The target is the ferric uptake regulation protein, a bacterial repressor that responds to iron; the sequence used here may be one domain of it. Both the structures and the binding outcomes below are computed predictions, not laboratory measurements.

Target sequence: MNAIAQEIIQRLRKMGLRRTKALEELIITLLESVRPMTLAELSGSKRLAEQCDKATVFRLLQRLAEHGVVRRLGLHERAAYFTLLFPGKHSDYLICTSCGSIEAIKAPCPVHQLEDEIREKTGFRNLYHELEFFGVCPKCV

Starting binder, 69 residues: GDDDESEETRRRRRIVREEMKRAEPEILKLAKEILKENPGLRLDIIILRVFDRDDPGAIELEIPVSELN

Predicted starting complex, target first:
């Protein structure tokens, strides 16, 4: 886990992001999360609540998304959720269209080799995929 | 030429769609497992997107699944 965080931080440093305690704690929080988290959840988390304010966390998330490190999920009229886009941290998601909740699916991704097969046949080099299941959770049915 | 590059891009995107479609049975198998393990859950649609950062625009496969409920 620390090795993965260091790799991400090194990549971001090469892209011009300053290595700060806040950036490190944000990356670690996202790596440790079992599901996508909102800005409120991230900024109020144990690692970040005393490190920086909500606006700083938001700015960091925006920069991470711009560099393809973080995926922004969410329904257009609800709070956004954030999760890492990093090898070894892949999850498929179940999204409730009524309440906006997002859960990671515990089962292995059924299309885990899809990118490799496409790359072999086409030569595209920067492929990634997203698989999302939309429905209505039992609480909202 | 330009025609050659456009034709090659079109060919590559067709291959992507074909591979995505070939993945559909395994996606449906997972959908059934999710429904079995989550009583009361309703599923409406599954969306698979493949992104190429060098070629703008996702290729998208939509799988309606409301009949599985």
């Amino acid at each position: 886990m620390n090795a993965i965080a260091q790799e991400i931080i090194q990549r971001l440093r090469k892209m011009g992001l300053r290595r700060t305690k806040a950036l490190e704690e944000l990356i670690i929080t996202l790596l440790e999360s079992v599901r996508p988290m909102t800005l409120a959840e991230l900024s109020g988390s144990k690692r970040l609540a005393e490190q920086c304010d909500k606006a700083t966390v938001f700015r960091l998330l925006q920069r991470l998304a711009e560099h393809g490190v973080v995926r922004r999920l969410g329904l257009h009229e609800r709070a956004a959720y954030f999760t890492l886009l990093f090898p070894g941290k892949h999850s498929d998601y179940l999204i409730c269209t009524s309440c906006g909740s997002i859960e990671a699916i515990k089962a292995p991704c059924p299309v885990h080799q899809l990118e490799d097969e496409i790359r072999e046949k086409t030569g595209f080099r920067n492929l990634y995929h997203e698989l999302e299941f939309f429905g209505v959770c039992p609480k909202c049915v | 030429g330009d025609d050659d590059e456009s034709e090659e891009t079109r060919r590559r995107r067709r291959i992507v769609r074909e591979e995505m479609k070939r993945a559909e049975p395994e996606i449906l198998k997972l959908a059934k497992e999710i429904l079995k393990e989550n009583p009361g859950l309703r599923l409406d649609i599954i969306i698979l997107r493949v992104f190429d950062r060098d070629d703008p625009g996702a290729i998208e496969l939509e799988i309606p699944v409301s009949e599985l409920n």

The binder presses a long helix and one strand onto the target. From the helix, V16, I27, L30 and I34 rest against a greasy patch that includes the target's I105, V111, I118 and F133. R12 hydrogen-bonds to the backbone of the target's T122, and E19 forms a salt bridge with its K121. The strand, roughly residues 42 to 52, pairs backbone to backbone with the target strand from Y128 to V136, and R49 forms a salt bridge with the target's E132.

Each mutant below is built from the baseline, the best design so far. A mutant predicted to bind better becomes the new baseline; otherwise the baseline stays.

## Mutant 1

Problem: Would you be able to tell me whether E26D in the helix, I45Y and F51Q in the strand, and A58K in a loop damage the interface between this binder and the target?

Solution: No, together they likely benefit binding, and this mutant becomes the baseline. Q51 gives up F51's contact with the target's E130 but adds a side-chain hydrogen bond to Y128, perhaps because glutamine is polar. Y45 still lies on F134, D26 only grazes P110, and K58 has no steady contact. The credit is shared.

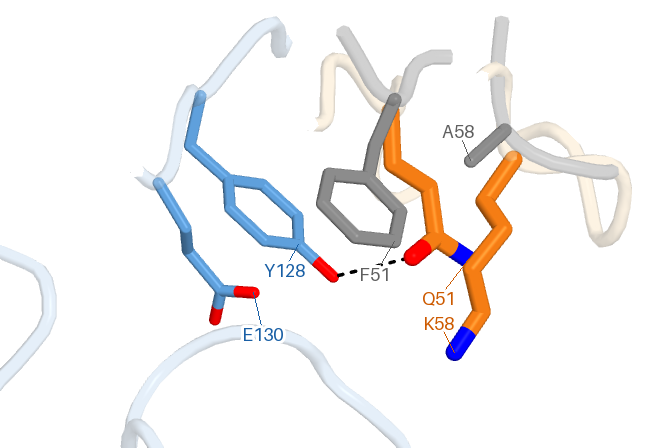
Close-up of F51Q and A58K, with the old side chains gray, the new ones orange, and target residues Y128 and E130 blue. The close-ups each come from a single predicted structure, whose polar contacts are dashed; the text goes by what most predictions agree on, which may be fewer bonds.

## Mutant 2

Problem: Is the variant with A23W in the helix, L41W and R53H in loops, and I46F in the strand an improvement over the baseline for binding the target?

Solution: No, it's predicted to be a step backward, so the baseline stays. W23 and W41 touch more of the target than A23 and L41 did, and F46 adds L131. H53, however, loses R53's contacts with the target's H67, G68 and Y128, possibly because histidine is shorter. Extra contact doesn't guarantee a better prediction.

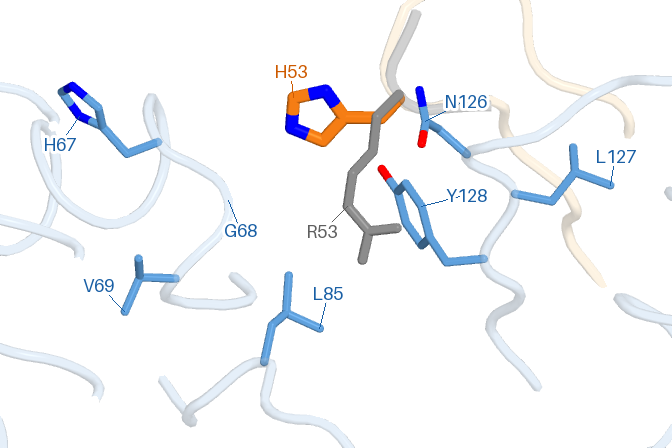
Close-up of R53H, with target residues H67, G68, V69, L85, N126, L127 and Y128.

## Mutant 3

Problem: What do D44E in the strand and D55E and E67H in the tail loop do to binding?

Solution: They strengthen it, by prediction, and this mutant is the new baseline. D44 offers only backbone pairing with the target's F134. E44 keeps that, hydrogen-bonds to T97 and rests on G135, plausibly thanks to its longer side chain. E55 stays against F124 and H67 touches nothing steadily, but the gain still belongs to the set.

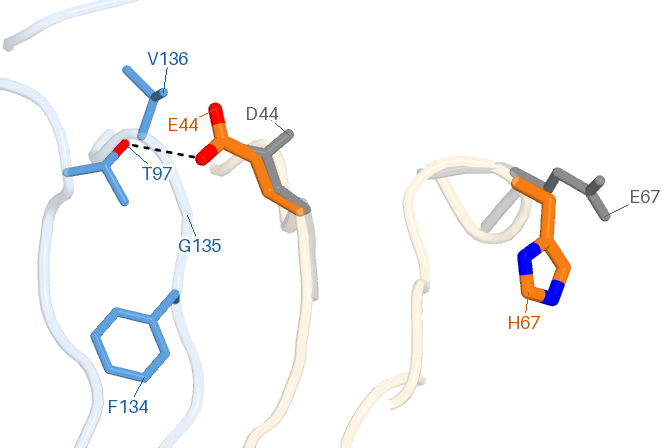
Close-up of D44E and E67H, with target residues T97, F134, G135 and V136.

## Mutant 4

Problem: Would you be able to tell me whether R12N and D26V in the helix, with G40I in the loop before the strand, damage the interface?

Solution: No, binding likely holds, and the baseline is unchanged. N12 loses R12's hydrogen bond to the backbone of the target's T122 but still touches T122 and F124. V26 stays on P110, as D26 did. I40 settles on P138 and V141, which G40 only brushes; that greasy contact may offset the lost bond.

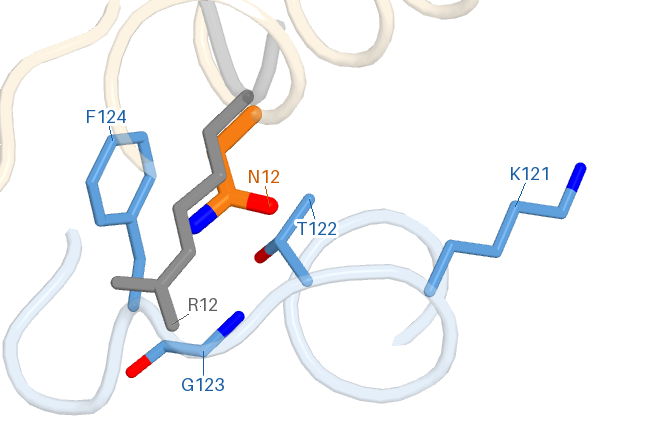
Close-up of R12N, with target residues K121, T122, G123 and F124.

## Mutant 5

Problem: Is the I47F, L48M, R49F variant, changed at three neighboring strand positions, an improvement over the baseline?

Solution: No, it's a predicted step backward; the baseline stands. R49 makes salt bridges with the target's E130 and E132. F49 keeps the backbone pairing but has no charge to answer them, a likely cost. M48 keeps L131 but loses L114 and H129, while F47's contacts match I47's. The three effects can't be separated.

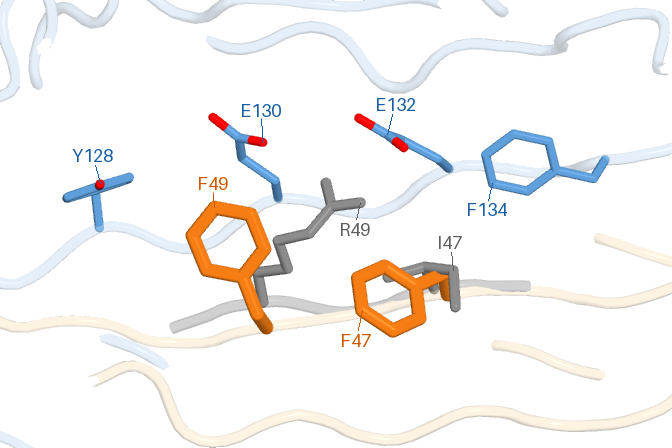
Close-up of I47F and R49F, with target residues Y128, E130, E132 and F134.

## Mutant 6

Problem: What do I34M in the helix, V50F in the strand and R53P just after it do to binding?

Solution: They weaken it, the model predicts, and the baseline stays. R53 hydrogen-bonds to N126 and to the backbones of G68 and L127 on the target. P53 keeps only contact with N126 and Y128, as its side chain can't hydrogen-bond. M34 adds L94 and F50 spreads over several more residues, without rescuing the prediction.

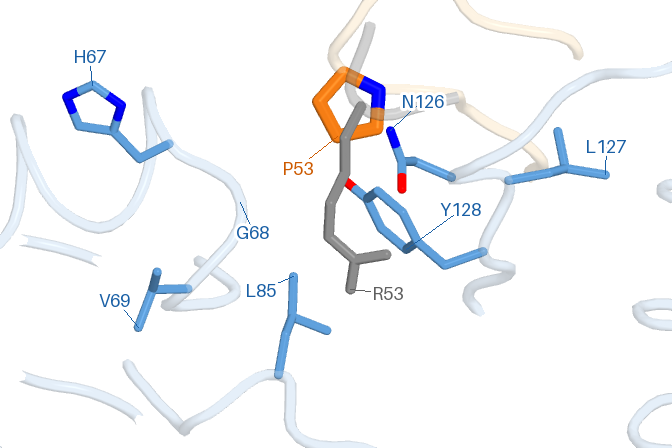
Close-up of R53P, with target residues H67, G68, V69, L85, N126, L127 and Y128.

## Mutant 7

Problem: Would you be able to tell me whether L30W in the helix, with L43R, Y45M and Q51M in the strand, damages the interface?

Solution: Yes, binding likely suffers, and badly; the baseline stays. W30 reaches D92, P108, C109 and L131 on the target but leaves I105, and nearby I27 loses L131 and F133, perhaps crowded by the larger ring. M45 no longer rests on F134, M51 loses the side-chain bond to Y128, and R43 merely grazes the surface.

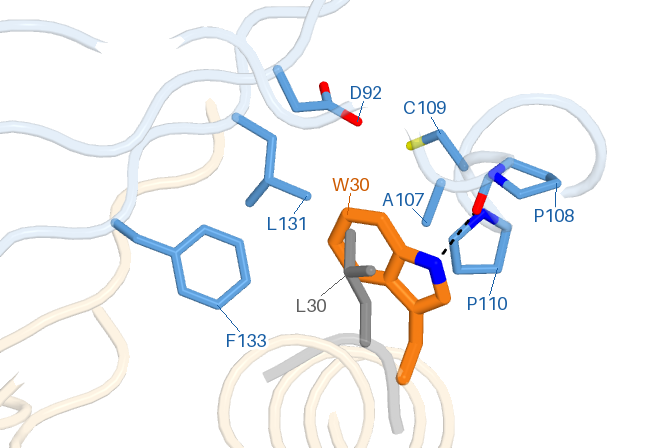
Close-up of L30W, with target residues D92, A107, P108, C109, P110, L131 and F133.

## Mutant 8

Problem: Is the variant with D4G and I34L in the helix and E44Q and V50I in the strand an improvement over the baseline?

Solution: No, it's predicted to be on par, so the baseline carries on. Q44 keeps E44's hydrogen bond to the target's T97 and its contact with G135, which suggests polarity matters there more than negative charge. L34 touches I105 and F133 just as I34 does. I50 adds L114 and H129, and position 4 has no steady contact.

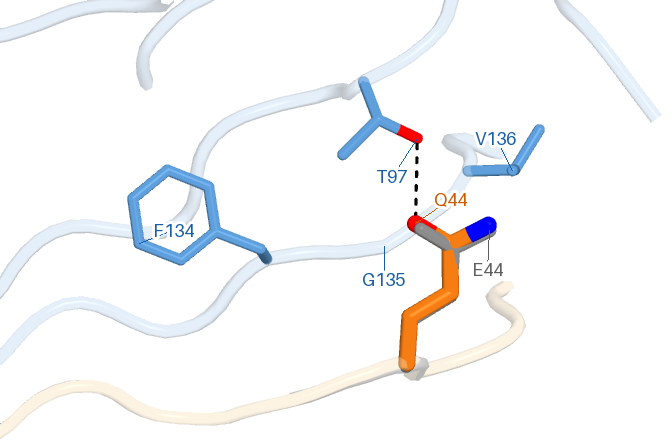
Close-up of E44Q, with target residues T97, F134, G135 and V136.

## Mutant 9

Problem: What do D3E, I27L and I34L, all in the helix, do to binding?

Solution: Nothing notable; binding is expected to hold steady, and the baseline stays. L27 keeps the target's L131 but gives up V111 and F133, while L34 repeats I34's contacts. Leucine and isoleucine are equally greasy and alike in size, which may be why the swaps are tolerated. E3 doesn't touch the target steadily.

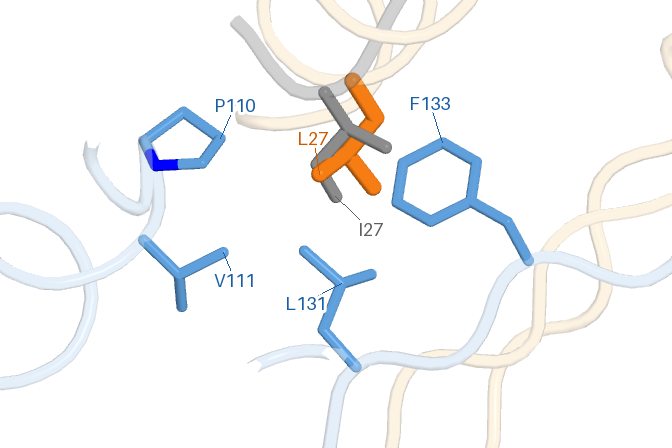
Close-up of I27L, with target residues P110, V111, L131 and F133.

## Mutant 10

Problem: Would you be able to tell me whether A23V and A31S in the helix, L48R in the strand and R53H after it damage the interface?

Solution: Yes, binding likely suffers heavily, and the baseline is kept. L48 nestles against L114, H129 and L131 of the target; R48 only grazes E130 and L131, perhaps because its charge fits a greasy spot poorly. H53 loses R53's side-chain hydrogen bonds, and S31 loosens from F133. V23 gains L114, to no visible benefit.

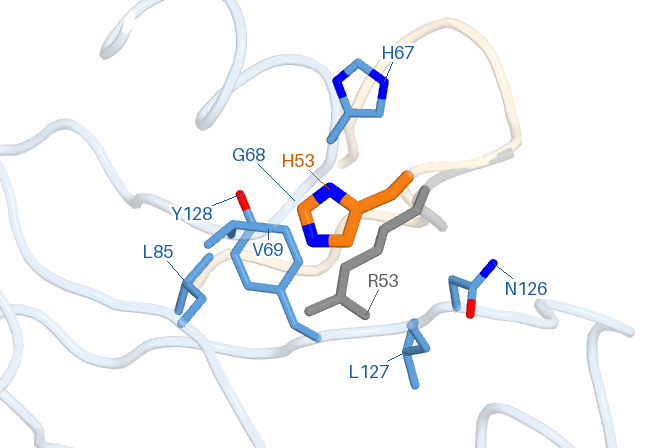
Close-up of R53H, with target residues H67, G68, V69, L85, N126, L127 and Y128.

## Mutant 11

Problem: Is the variant with I27L and I34L in the helix and E44K and V50I in the strand an improvement over the baseline?

Solution: No, it's on par by prediction; the baseline doesn't move. K44 reverses E44's charge yet keeps the hydrogen bond to the target's T97 and the contact with G135, probably because it is also long and polar. L27 holds only L131, L34 matches I34, and I50 adds L114 to V50's I118.

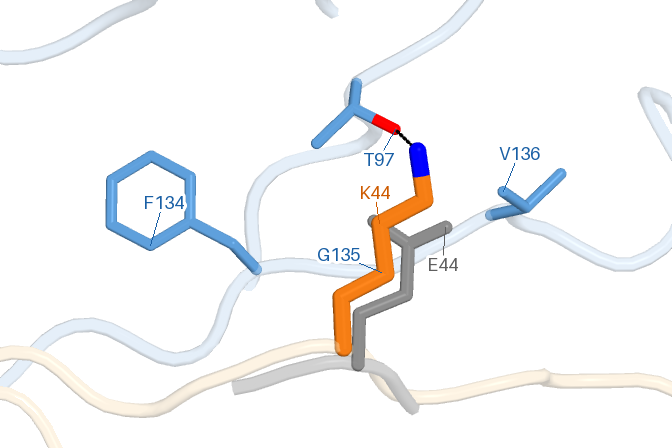
Close-up of E44K, with target residues T97, F134, G135 and V136.

## Mutant 12

Problem: What do the strand substitutions R42W, I47E and Q51M do to binding?

Solution: Nothing notable; binding is predicted to hold steady, and the baseline remains. E47 sits near the target's E132, a like charge, but keeps I47's backbone pairing with it and the contact with F134. M51 trades the side-chain bond to Y128 for contact with E130, and W42 still pairs with V136. The intact backbone pairing may be what preserves binding.

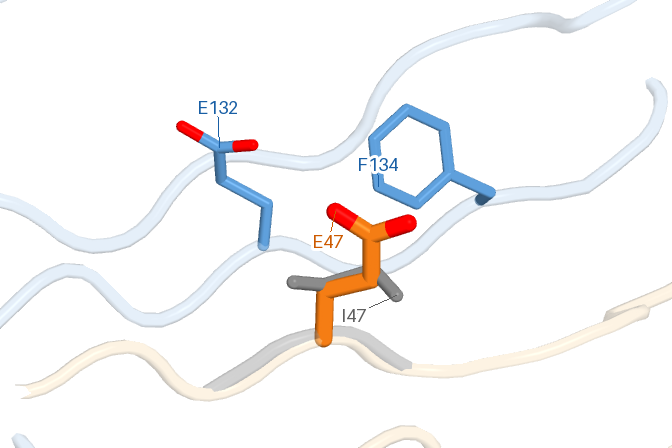
Close-up of I47E, with target residues E132 and F134.

## Mutant 13

Problem: Would you be able to tell me whether L43I, Y45F and Q51E, all in the strand, damage the interface?

Solution: Yes, binding likely suffers, by a large margin, and the baseline stays. Yet F45 still pairs with and rests on the target's F134, E51 keeps both of Q51's hydrogen bonds to Y128, and I43 grazes the surface much as L43 does. R53 loses its bond to G68's backbone, but the contacts don't account for so large a drop.

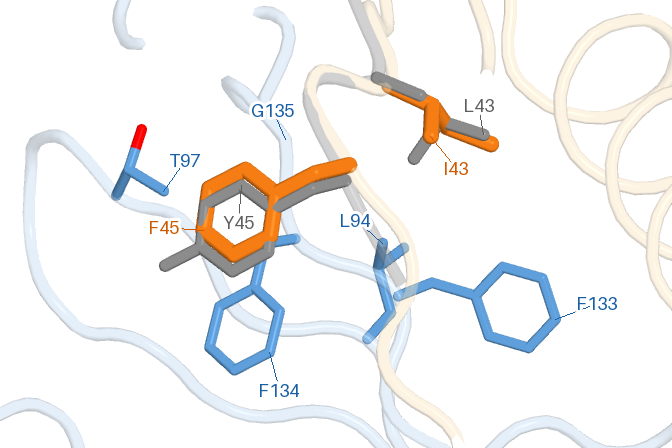
Close-up of Y45F and L43I, with target residues L94, T97, F133, F134 and G135.

## Mutant 14

Problem: Is the variant with D26E in the helix, E44D and Y45I in the strand and E55D in the tail loop an improvement over the baseline?

Solution: No, it's a step backward, the model predicts; the baseline holds. D44 keeps the pairing with the target's F134 but loses T97 and G135, likely because aspartate is shorter. I45 still rests on F134 and D55 on F124, while E26 only grazes P110. Four substitutions share the loss.

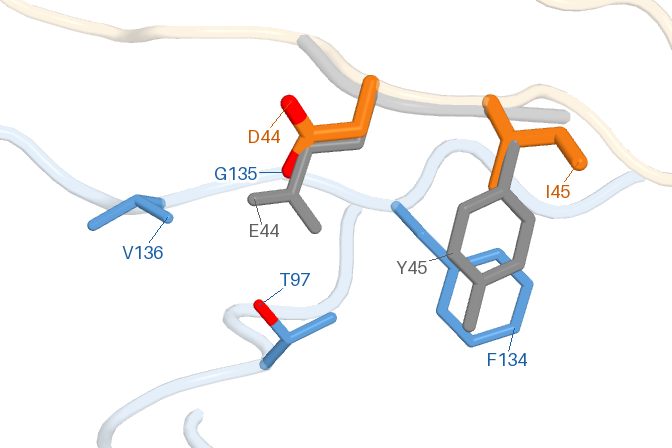
Close-up of E44D and Y45I, with target residues T97, F134, G135 and V136.

## Mutant 15

Problem: What does N38R, in the loop after the helix, do to binding when combined with E44D, Y45I and E55D?

Solution: The set weakens binding, by prediction, and the baseline stays. R38 gains a salt bridge with the target's E103, where N38 has no steady contact. D44 again lacks the reach to T97 and G135, I45 keeps its place on F134, and D55 now only grazes F124. One new salt bridge evidently doesn't make up the difference.

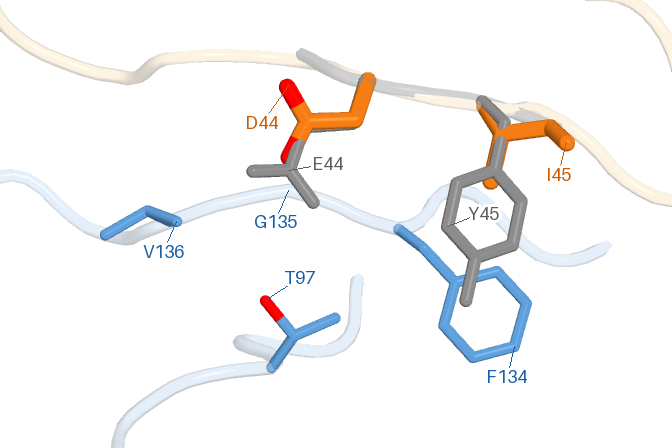
Close-up of E44D and Y45I, with target residues T97, F134, G135 and V136.

## Mutant 16

Problem: Would you be able to tell me whether E44A, Y45F, L48K and R49K, all in the strand, damage the interface?

Solution: Yes, binding likely suffers severely; the baseline is retained. K48 keeps L131 but leaves the target's L114 and H129, and a charge probably sits badly in that greasy spot. A44 can't hydrogen-bond to T97, and K49 keeps the salt bridge with E132 but not the one with E130. F45 still rests on F134.

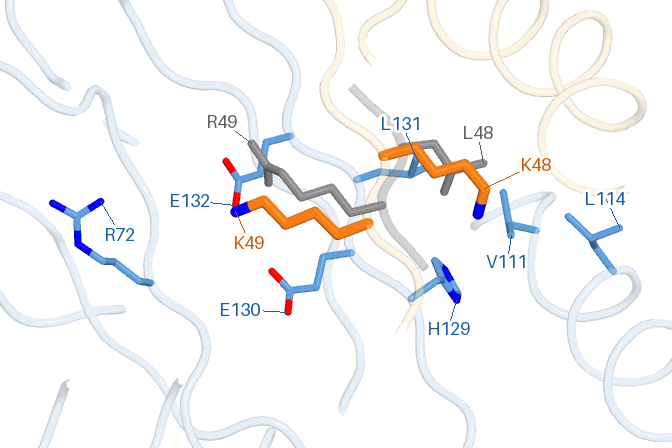
Close-up of R49K and L48K, with target residues R72, V111, L114, H129, E130, L131 and E132.

## Mutant 17

Problem: Is the variant with R12D and A23D in the helix, L43Y in the strand and R53Q after it an improvement over the baseline?

Solution: No, it's a predicted step backward, so the baseline stays. Q53 still touches G68, N126 and Y128 on the target but loses R53's side-chain hydrogen bonds, perhaps because it is shorter. D12 bonds to G123's backbone instead of T122's. D23 rests on V111 and Y43 on F133, firmer contacts that don't prevent the loss.

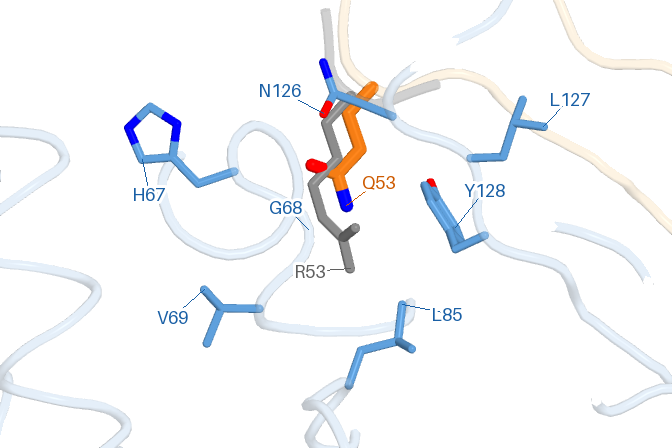
Close-up of R53Q, with target residues H67, G68, V69, L85, N126, L127 and Y128.

## Mutant 18

Problem: What do L30E in the helix, G40E in the loop and L43F in the strand do to binding?

Solution: Nothing notable; binding is expected to hold steady, and the baseline is unchanged. E30 loses the target's I105 but still touches P110 and F133. E40 rests on P138, and F43 settles on F133, which L43 only grazes. That added aromatic contact may compensate for a charge at position 30, though this mutant can't show it.

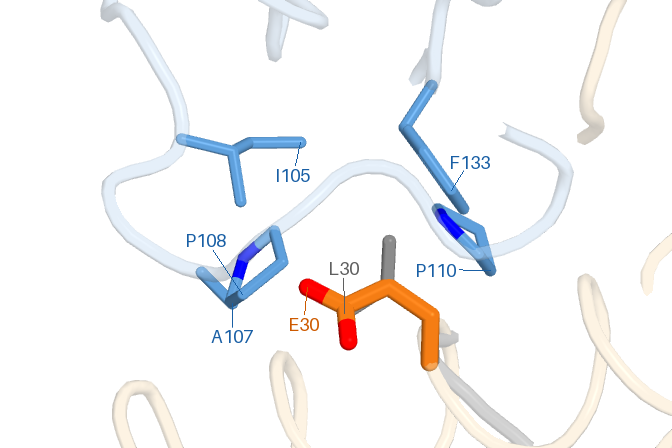
Close-up of L30E, with target residues I105, A107, P108, P110 and F133.

## Mutant 19

Problem: Would you be able to tell me whether E19Q in the helix, L43S and L48I in the strand and R53F after it damage the interface?

Solution: Yes, binding likely suffers, and the baseline stays. Q19 has no charge to keep E19's salt bridge with the target's K121. F53 holds N126 and Y128 but loses H67, G68 and every side-chain hydrogen bond. I48 retains only L131, and S43 rests on F133. The loss can't be pinned on one substitution.

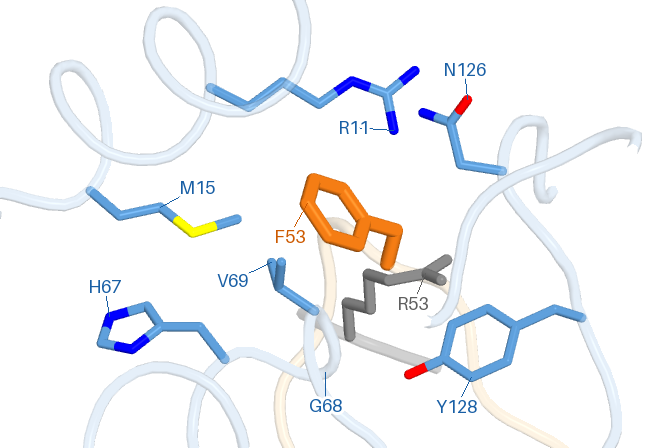
Close-up of R53F, with target residues R11, M15, H67, G68, V69, N126 and Y128.

## The best design

The best design is mutant 3. It carries E26D, I45Y, F51Q, A58K, D44E, D55E and E67H, and is predicted to bind better than the start.

Final binder: GDDDESEETRRRRRIVREEMKRAEPDILKLAKEILKENPGLRLEYIILRVQDRDEPGKIELEIPVSHLN

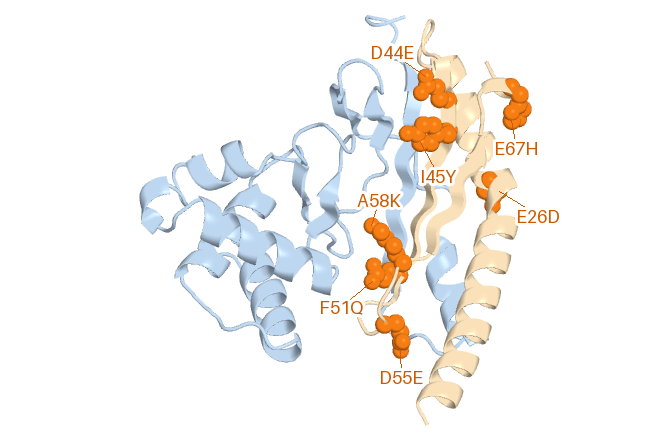
The whole final complex, with the target pale blue, the binder pale orange, and side chains that differ from the start as orange spheres.

## What this target wants from a binder

The predictions favor a strand that pairs with the target's Y128 to V136 while a greasy helix face covers I105, V111, I118 and F133. At 27 and 34, leucine serves about as well as isoleucine.

Position 53 favors arginine: histidine, proline, glutamine and phenylalanine all appear only in weakened mutants. Position 48 favors leucine, and the two mutants that put a positive charge there fare far worse. Position 49 favors arginine, facing E130 and E132. Position 44 wants a long polar side chain that reaches T97; glutamate, glutamine and lysine all do, while aspartate and alanine appear in losing sets. All these substitutions came in company, so each lesson is a lean, not a proof.

Avoid trading R53's hydrogen bonds for bulk, and be wary of tryptophan at 23 or 30, since both appear in losing mutants despite wider contact. Positions 12, 30 and 47 look more forgiving, at least in some combinations.